The target was the FeS cluster biogenesis domain-containing protein.

Target sequence: MIADNIIIMMCITDEATGIIQEMQKEMTPDLYLTLFSGGVGCGAPVIKLEMKPALEDDIIENISGFEIRIRPAIMKFLPDAEILVEDTFWGKKLKVKTVYGCR

Starting minibinder sequence: SSSKDELAKKAKEIVKKFNKMSASTKQKFINTLDPFEDEFEKAVGTGSSNKHIAFLIWLAEKYPDVFKEVQAIAAAAA

Folding the sequences together gives this model.
Amino acid sequence: MIADNIIIMMCITDEATGIIQEMQKEMTPDLYLTLFSGGVGCGAPVIKLEMKPALEDDIIENISGFEIRIRPAIMKFLPDAEILVEDTFWGKKLKVKTVYGCR
Amino acid sequence: SSSKDELAKKAKEIVKKFNKMSASTKQKFINTLDPFEDEFEKAVGTGSSNKHIAFLIWLAEKYPDVFKEVQAIAAAAA
Repeated sequence: MIADNIIIMMCITDEATGIIQEMQKEMTPDLYLTLFSGGVGCGAPVIKLEMKPALEDDIIENISGFEIRIRPAIMKFLPDAEILVEDTFWGKKLKVKTVYGCR
Repeated sequence: SSSKDELAKKAKEIVKKFNKMSASTKQKFINTLDPFEDEFEKAVGTGSSNKHIAFLIWLAEKYPDVFKEVQAIAAAAA
């Protein structure tokens, strides 16, 4: 198995699906659903999902029916990850929970 | 006190813009501020008074570069 054949086994909760669908309806030009590192916590990247400009080396995957761009550096942290909703001080936030970090 | 009054005005405007933000802009806004919420709660407590405005004033004083970033996110949403 080569790196391009890594199977991304991620779950997206129904509540998270709703927020992601709202983000996609906005159809912002040149911005795409993107999984990326928003920092480092507990020795692993803190992975986030936002609408971001495309990078040339992005990996494009279909996850639960969404076309999602993935920064290559975080690919290895995505198996068995979950995209869910967390209530925060400012409201509902998409959280990417991985098996490797504490956030 | 005049500088605090000016920060309060800016914070109120940011809260007004937040209420109008799109889903994608809200996520960016929340993700920018989420790392500072625990520190704010420790410093100010978990009181129920207008916490969003208080948070933004505190942020502007303690982390002015982050506050400028948040202002930019809110301005782009308008």

Every structure and outcome described here came from computational prediction rather than measurement.

## Candidate 1: F29N+E37K+L56H

In the starting binder, F29 (helix 2) and L56 (helix 3) lay against target W90, while E37 (helix 2) touched target F89 and hydrogen-bonded to its backbone. The F29N+E37K+L56H variant was predicted to bind worse, so the start remained the running best. K37 still touched F89 without the hydrogen bond, H56 only grazed W90, and N29 and the unchanged binder residues V15 and F18 lost contact with it. Polar replacements probably spoiled the tryptophan's hydrophobic surroundings, although no single mutation could be blamed.

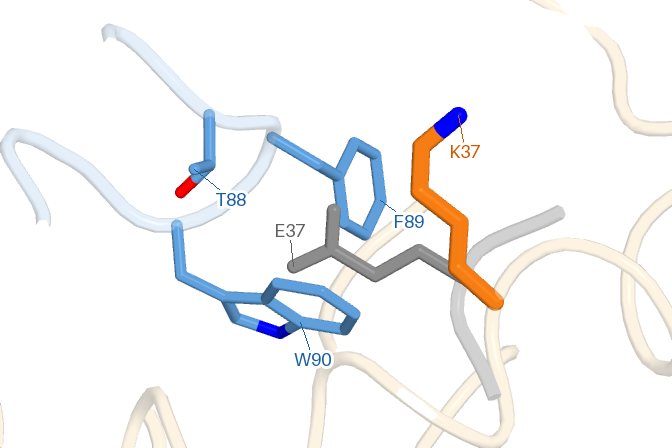
E37K is shown near target T88, F89 and W90, with the old side chain gray, the new one orange and target residues blue. Each close-up shows one of several predicted models, with close polar atoms joined by dashes; some don't hold up in repeat predictions, and the text doesn't count them.

## Candidate 2: K28R

Binder K28, in helix 2, only brushed target E50. Modelling indicated that K28R left the interface about as strong, and it was not kept. Arginine preserved the positive charge and was equally peripheral.

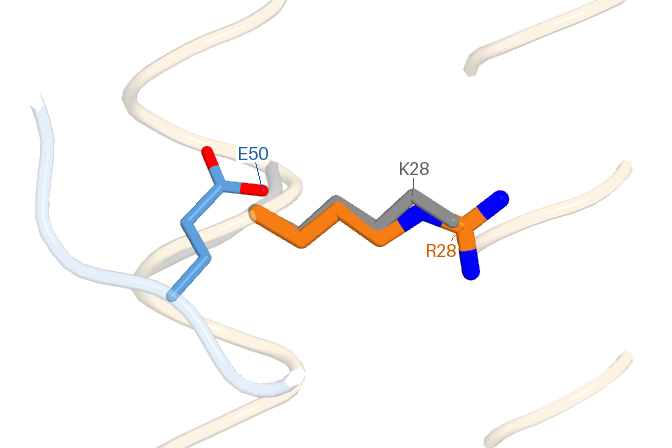
K28R is shown beside target E50.

## Candidate 3: F18R+F29W+E37M

Binder F18 (helix 1) and F29 flanked target W90, and E37 bonded to the target F89 backbone. With F18R+F29W+E37M, the binder was predicted to hold the target less firmly, and the candidate was discarded. W29 retained W90, and M37 touched both target rings but formed no hydrogen bond. R18 scarcely reached W90, and binder V15 and F40 lost their contacts. Disturbed aromatic packing was again a plausible cause.

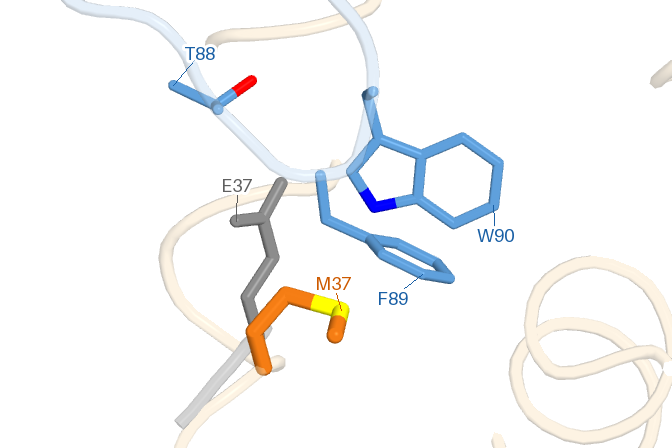
E37M is shown with target T88, F89 and W90.

## Candidate 4: V15E+Q27I+I30D

Binder V15 (helix 1) touched target W90, and I30 (helix 2) touched W90 and K93. Q27, also in helix 2, rested against target I19, K93 and L94 and hydrogen-bonded to the K92 and L94 backbone. Predicted binding was far worse for V15E+Q27I+I30D, which was rejected. Neither new acid contacted W90, and I27 touched target M23 and L94 without hydrogen bonds. Losing either the hydrophobic cover or the backbone bonds could have been costly.

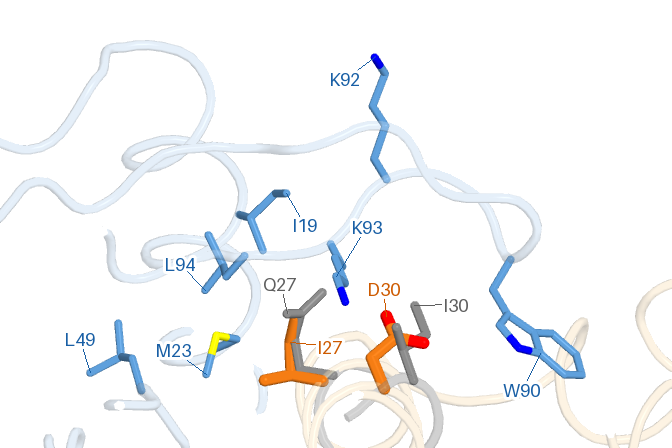
Q27I and I30D are shown among target I19, M23, L49, W90, K92, K93 and L94.

## Candidate 5: K28E

K28E reversed the charge of the binder lysine that skimmed target E50. The modelled interface was essentially as strong, and the running best stood. E28 lay against E50 despite their like charges, while binder S22 lost its hydrogen bond to target E26. Charge at position 28 appeared to matter little.

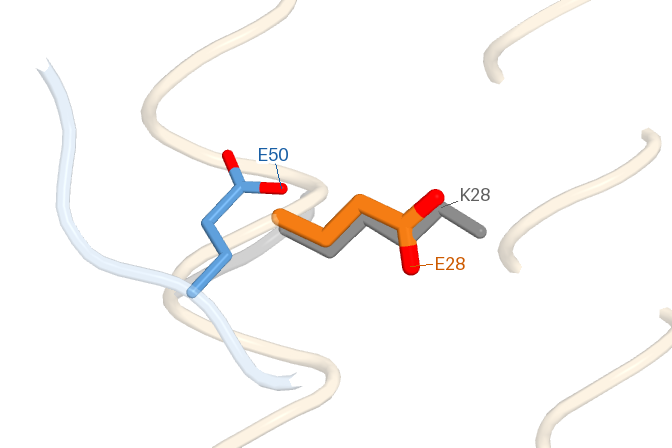
K28E is shown next to target E50.

## Candidate 6: K28R+N31S+K51Q

Alongside the peripheral K28, binder N31 (helix 2) hydrogen-bonded to target K48 and E50, and K51 (helix 3) touched target F89. With K28R+N31S+K51Q, the binder was expected to hold on just as firmly, and nothing was carried forward. All three new residues made only glancing contacts, while binder I30 gained target T88. The N31 hydrogen bonds therefore seemed dispensable in this setting.

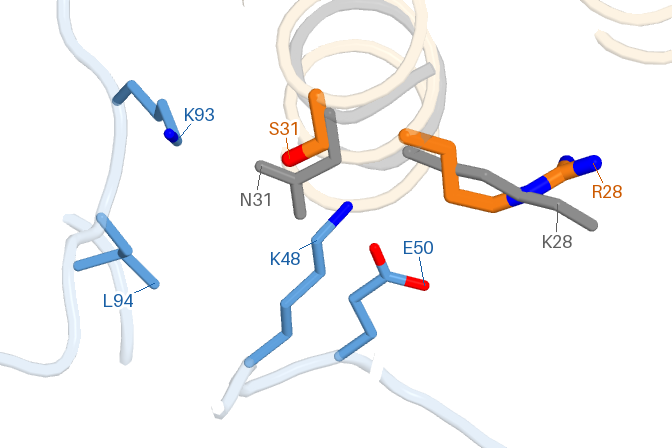
N31S and K28R are shown with target K48, E50, K93 and L94.

## Candidate 7: A23Y

Binder A23, at the start of helix 2, touched target E22 and M23 and bonded to E26 through its backbone. The A23Y variant was predicted to bind about equally well and was set aside. Tyrosine kept these interactions, with small gains and losses elsewhere. The site evidently had room for a ring, and a backbone bond requires no particular side chain.

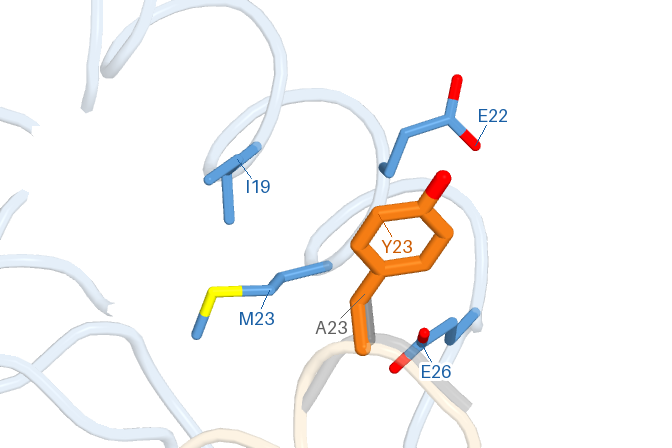
A23Y is shown with target I19, E22, M23 and E26.

## Candidate 8: Q27F

Q27F replaced only the binder glutamine that bonded to the backbone of target K92 and L94. The model indicated a greatly weakened interface, and the mutation was dropped. F27 touched target I19, M23 and K93 but made neither bond, and binder A23 and S24 lost contact with M23. A glutamine amide can both donate and accept hydrogen bonds, which probably suited this target strand in a way that a phenyl ring could not.

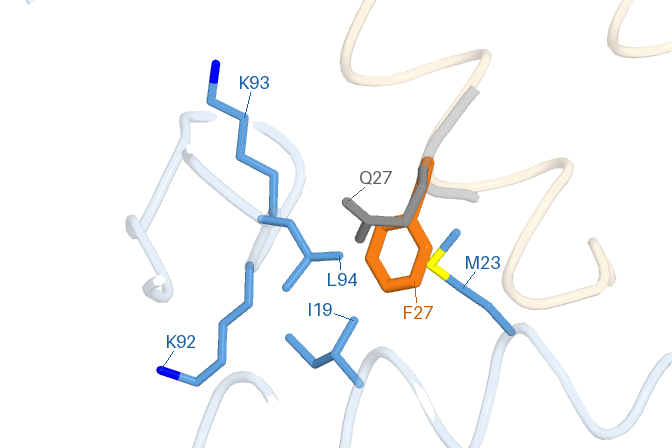
Q27F is shown among target I19, M23, K92, K93 and L94.

## Candidate 9: L33V

Binder L33, in helix 2, bordered target W90. With L33V, the binder was predicted to hold the target more firmly, and this became the running best. The smaller valine still touched W90, so the contacts did not explain the gain.

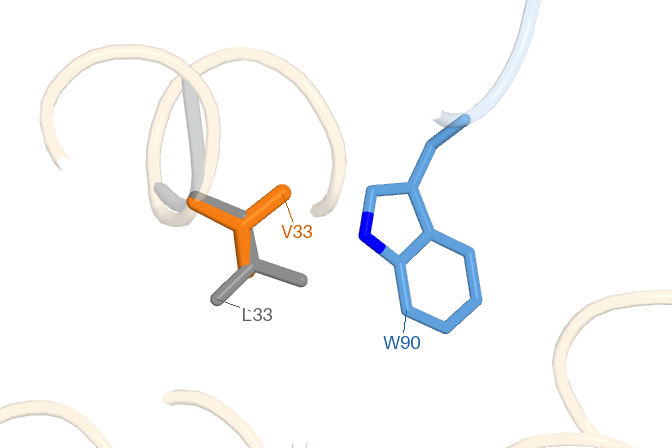
L33V is shown against target W90.

## Candidate 10: D5K+K51V+F55H

Binder D5 (helix 1) made no persistent target contact. In helix 3, K51 touched target F89, and F55 touched F89 and W90. The D5K+K51V+F55H variant had about the same predicted binding as the running best and was not adopted. K5 and V51 stayed clear of the target, but H55 hydrogen-bonded to W90 and binder E41 reached F89. These additions may have offset the lost packing.

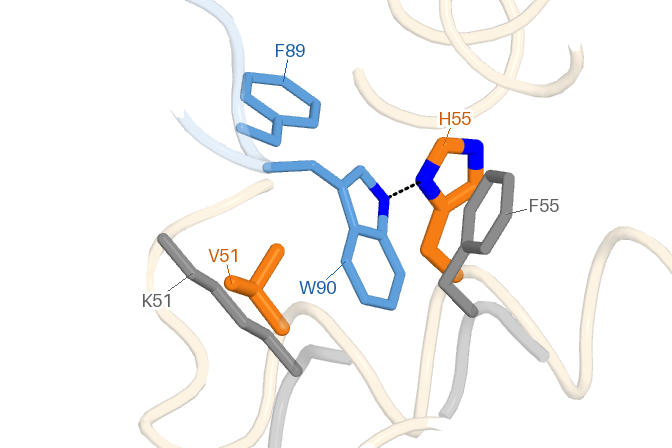
F55H and K51V are shown with target F89 and W90.

## Candidate 11: E37R

Binder E37 touched target F89 and bonded to its backbone. Modelling suggested that E37R left interface strength intact, and the running best was retained. Arginine lost the bond but still lay against F89, so the bond appeared unnecessary. Positive charge here was thus unlikely, by itself, to explain candidate 1.

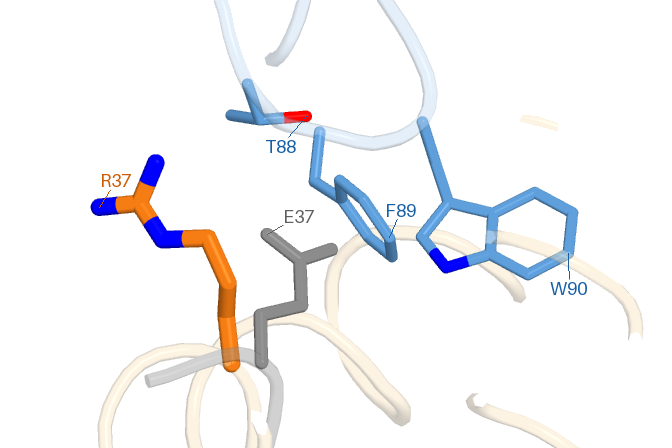
E37R is shown near target T88, F89 and W90.

## Candidate 12: H52Q

Binder H52, in helix 3, touched target F89 and W90 and bonded to the F89 backbone. With H52Q, the computed hold on the target was about as firm, and the mutation was not kept. Glutamine preserved the bond and the W90 contact, apparently covering histidine's main role, although binder E37 lost its own bond to F89.

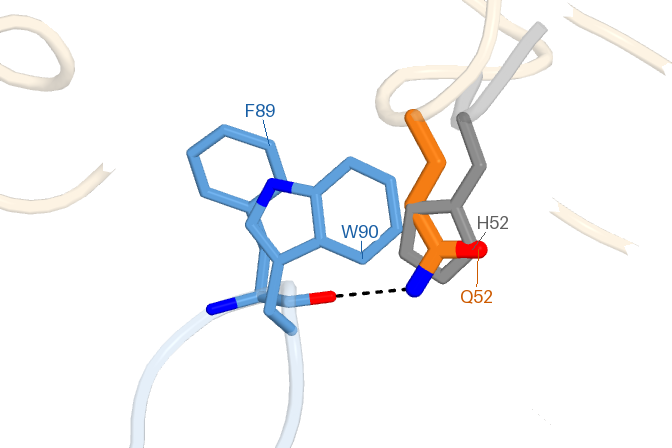
H52Q is shown with target F89 and W90.

## Candidate 13: Q27R

Q27R exchanged the binder amide that engaged the target K92 and L94 backbone for a longer, charged group. The variant was predicted to bind far worse and was rejected. R27 formed salt bridges with target E22 and E26 and touched M23, but the backbone bonds disappeared, as did binder A23's packing against E22 and M23. Attractive new charge pairs apparently could not replace glutamine's fit.

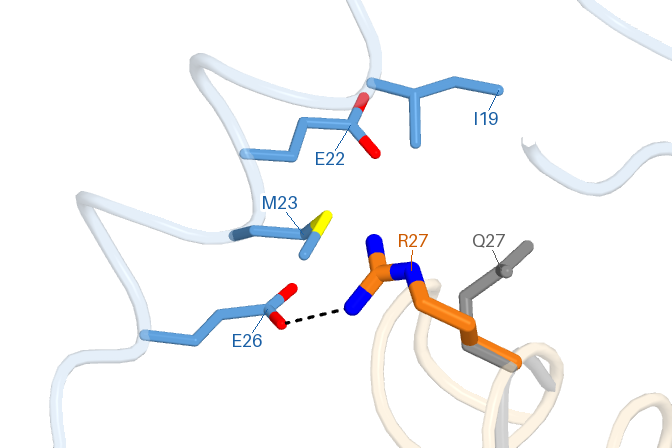
Q27R is shown with target I19, E22, M23 and E26, with the old binder superimposed on the new pose.

## Candidate 14: K28R

K28R was tested again, now alongside V33, where the binder lysine still only grazed target E50. The modelled interface was about as strong, and lysine stayed. Arginine again made only marginal contact, consistent with an edge position.

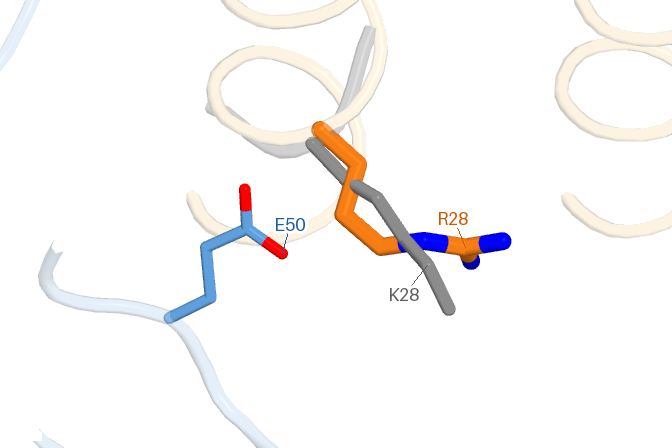
K28R is shown near target E50.

## Candidate 15: A23L+Q27V+N31S

Along binder helix 2, A23 touched target E22 and M23, Q27 bonded to the target K92 and L94 backbone, and N31 bonded to target E50. With A23L+Q27V+N31S, the binder was predicted to hold the target far less firmly, and the candidate was discarded. The complex could not be modelled reliably enough to assign contacts. Q27V was the likeliest cause, since changes at 23 and 31 had been tolerated earlier.

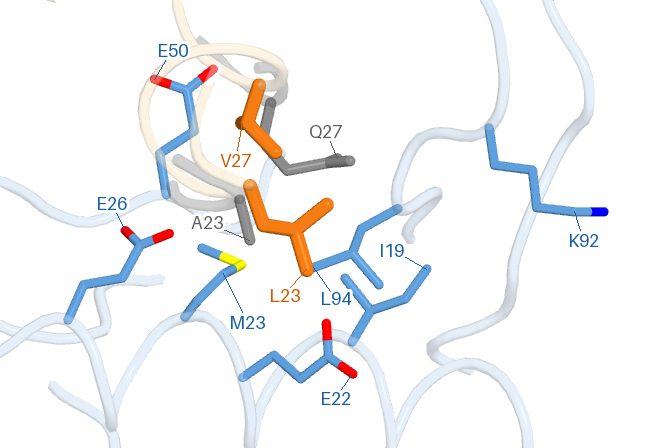
Q27V and A23L are shown with target I19, E22, M23, E26, E50, K92 and L94.

## Candidate 16: F40L

Binder F40, in helix 2, rested against target F89. Predicted binding was worse for the F40L variant, so phenylalanine stayed. Leucine made no lasting target contact, suggesting that this site needed the ring's reach as well as its hydrophobicity.

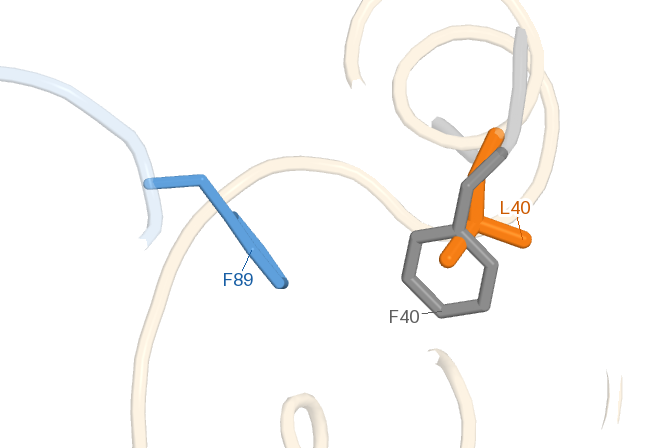
F40L is shown with target F89.

## Candidate 17: I30M+K51V+H52Q

In the running best, binder I30 touched target W90, G91 and K93, K51 touched target F89, and H52 touched both rings and bonded to the F89 backbone. The model indicated that I30M+K51V+H52Q strengthened the interface, making it the new running best. M30 contacted W90, K92 and K93, V51 touched F89, and Q52 kept the backbone bond. Binder D34 switched its salt bridge from target K93 to K48, and V33 left W90. Flexible methionine may have fitted better, but this candidate alone could not apportion credit.

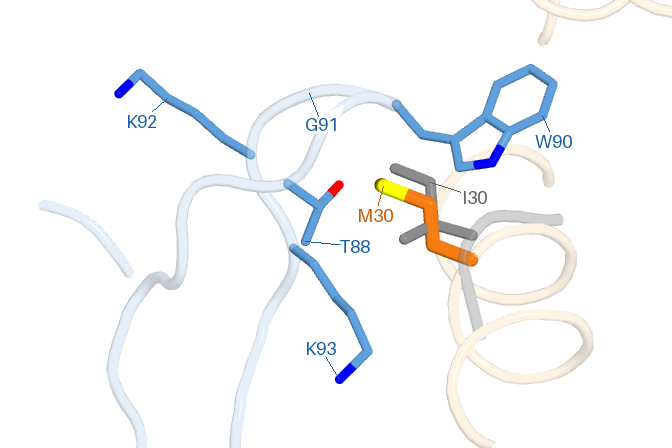
I30M is shown with target T88, W90, G91, K92 and K93.

## Candidate 18: M30I

M30I reverted the binder methionine that spanned target W90, K92 and K93, leaving V51 and Q52 in place. The binder was then predicted to hold the target less firmly, so M30 was retained. Isoleucine kept W90 and K93 but missed K92, although binder V33 regained W90 and D34 regained its salt bridge to K93. The reversal isolated a contribution from methionine, probably through its longer, unbranched side chain.

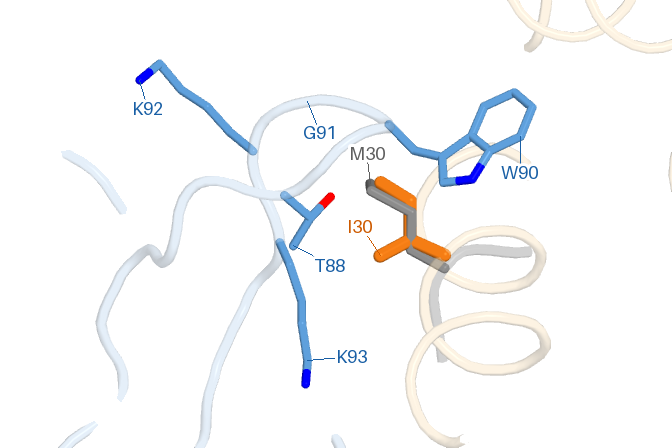
M30I is shown with target T88, W90, G91, K92 and K93.

## Candidate 19: K28R+D34S+V70A

Binder K28 now lay against target E50, while V70 (helix 4) made no regular target contact. D34 (helix 2) paired with target K48 and touched K93, but sat near the like-charged E86. The K28R+D34S+V70A variant was predicted to bind about the same and was not adopted. R28 kept E50, S34 touched target T88, and A70 stayed outside the interface. Removing an attraction and a repulsion together may have balanced out.

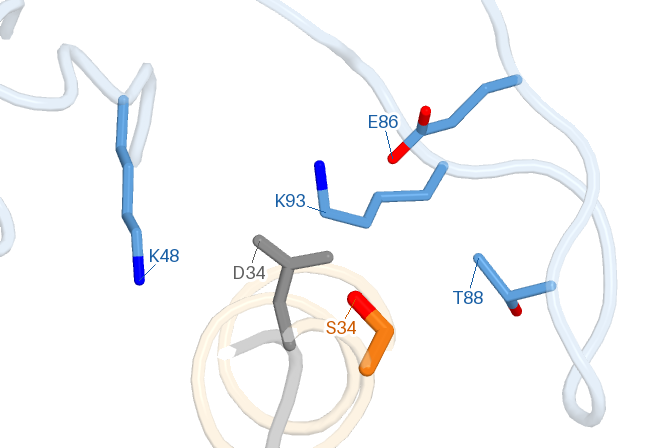
D34S is shown with target K48, E86, T88 and K93.

## What the predictions favored

The overall best was candidate 17, which carried I30M+L33V+K51V+H52Q and was predicted to bind far better than the start, with a confidently modelled interface.

Final sequence: SSSKDELAKKAKEIVKKFNKMSASTKQKFMNTVDPFEDEFEKAVGTGSSNVQIAFLIWLAEKYPDVFKEVQAIAAAAA

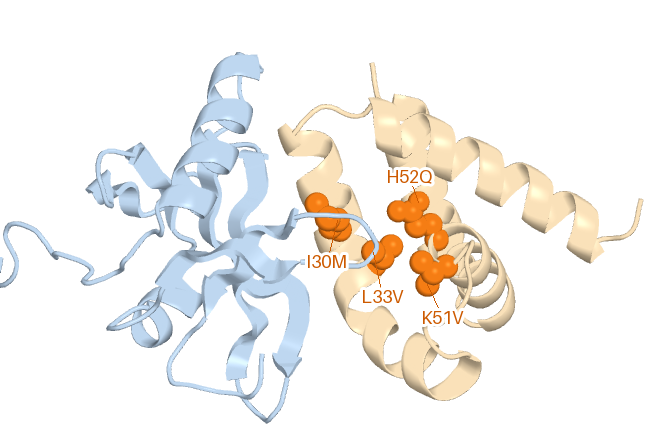
The whole final complex is shown with the target pale blue, the binder pale orange and side chains that differ from the start as orange spheres.

The predictions favored glutamine at binder position 27, bonded to the backbone of target K92 and L94. Every candidate that replaced it, whether with an aliphatic, aromatic or charged residue, fared far worse.

They also favored a largely hydrophobic enclosure for the target's F89 and W90 loop. Binder V15, F18, F29, M30, F55 and L56 surrounded W90, while F40, V51 and F55 met F89. Methionine was preferred to isoleucine at 30, phenylalanine to leucine at 40, and valine to leucine at 33, although valine's advantage remained unexplained. At 52, either histidine or glutamine supplied a bond to the F89 backbone.

Binder positions 23, 28, 31, 34 and 37 tolerated some substitutions without predicted gain. The changes to avoid were replacing Q27, shortening F40, and putting several polar or charged side chains in place of the hydrophobic residues around target W90.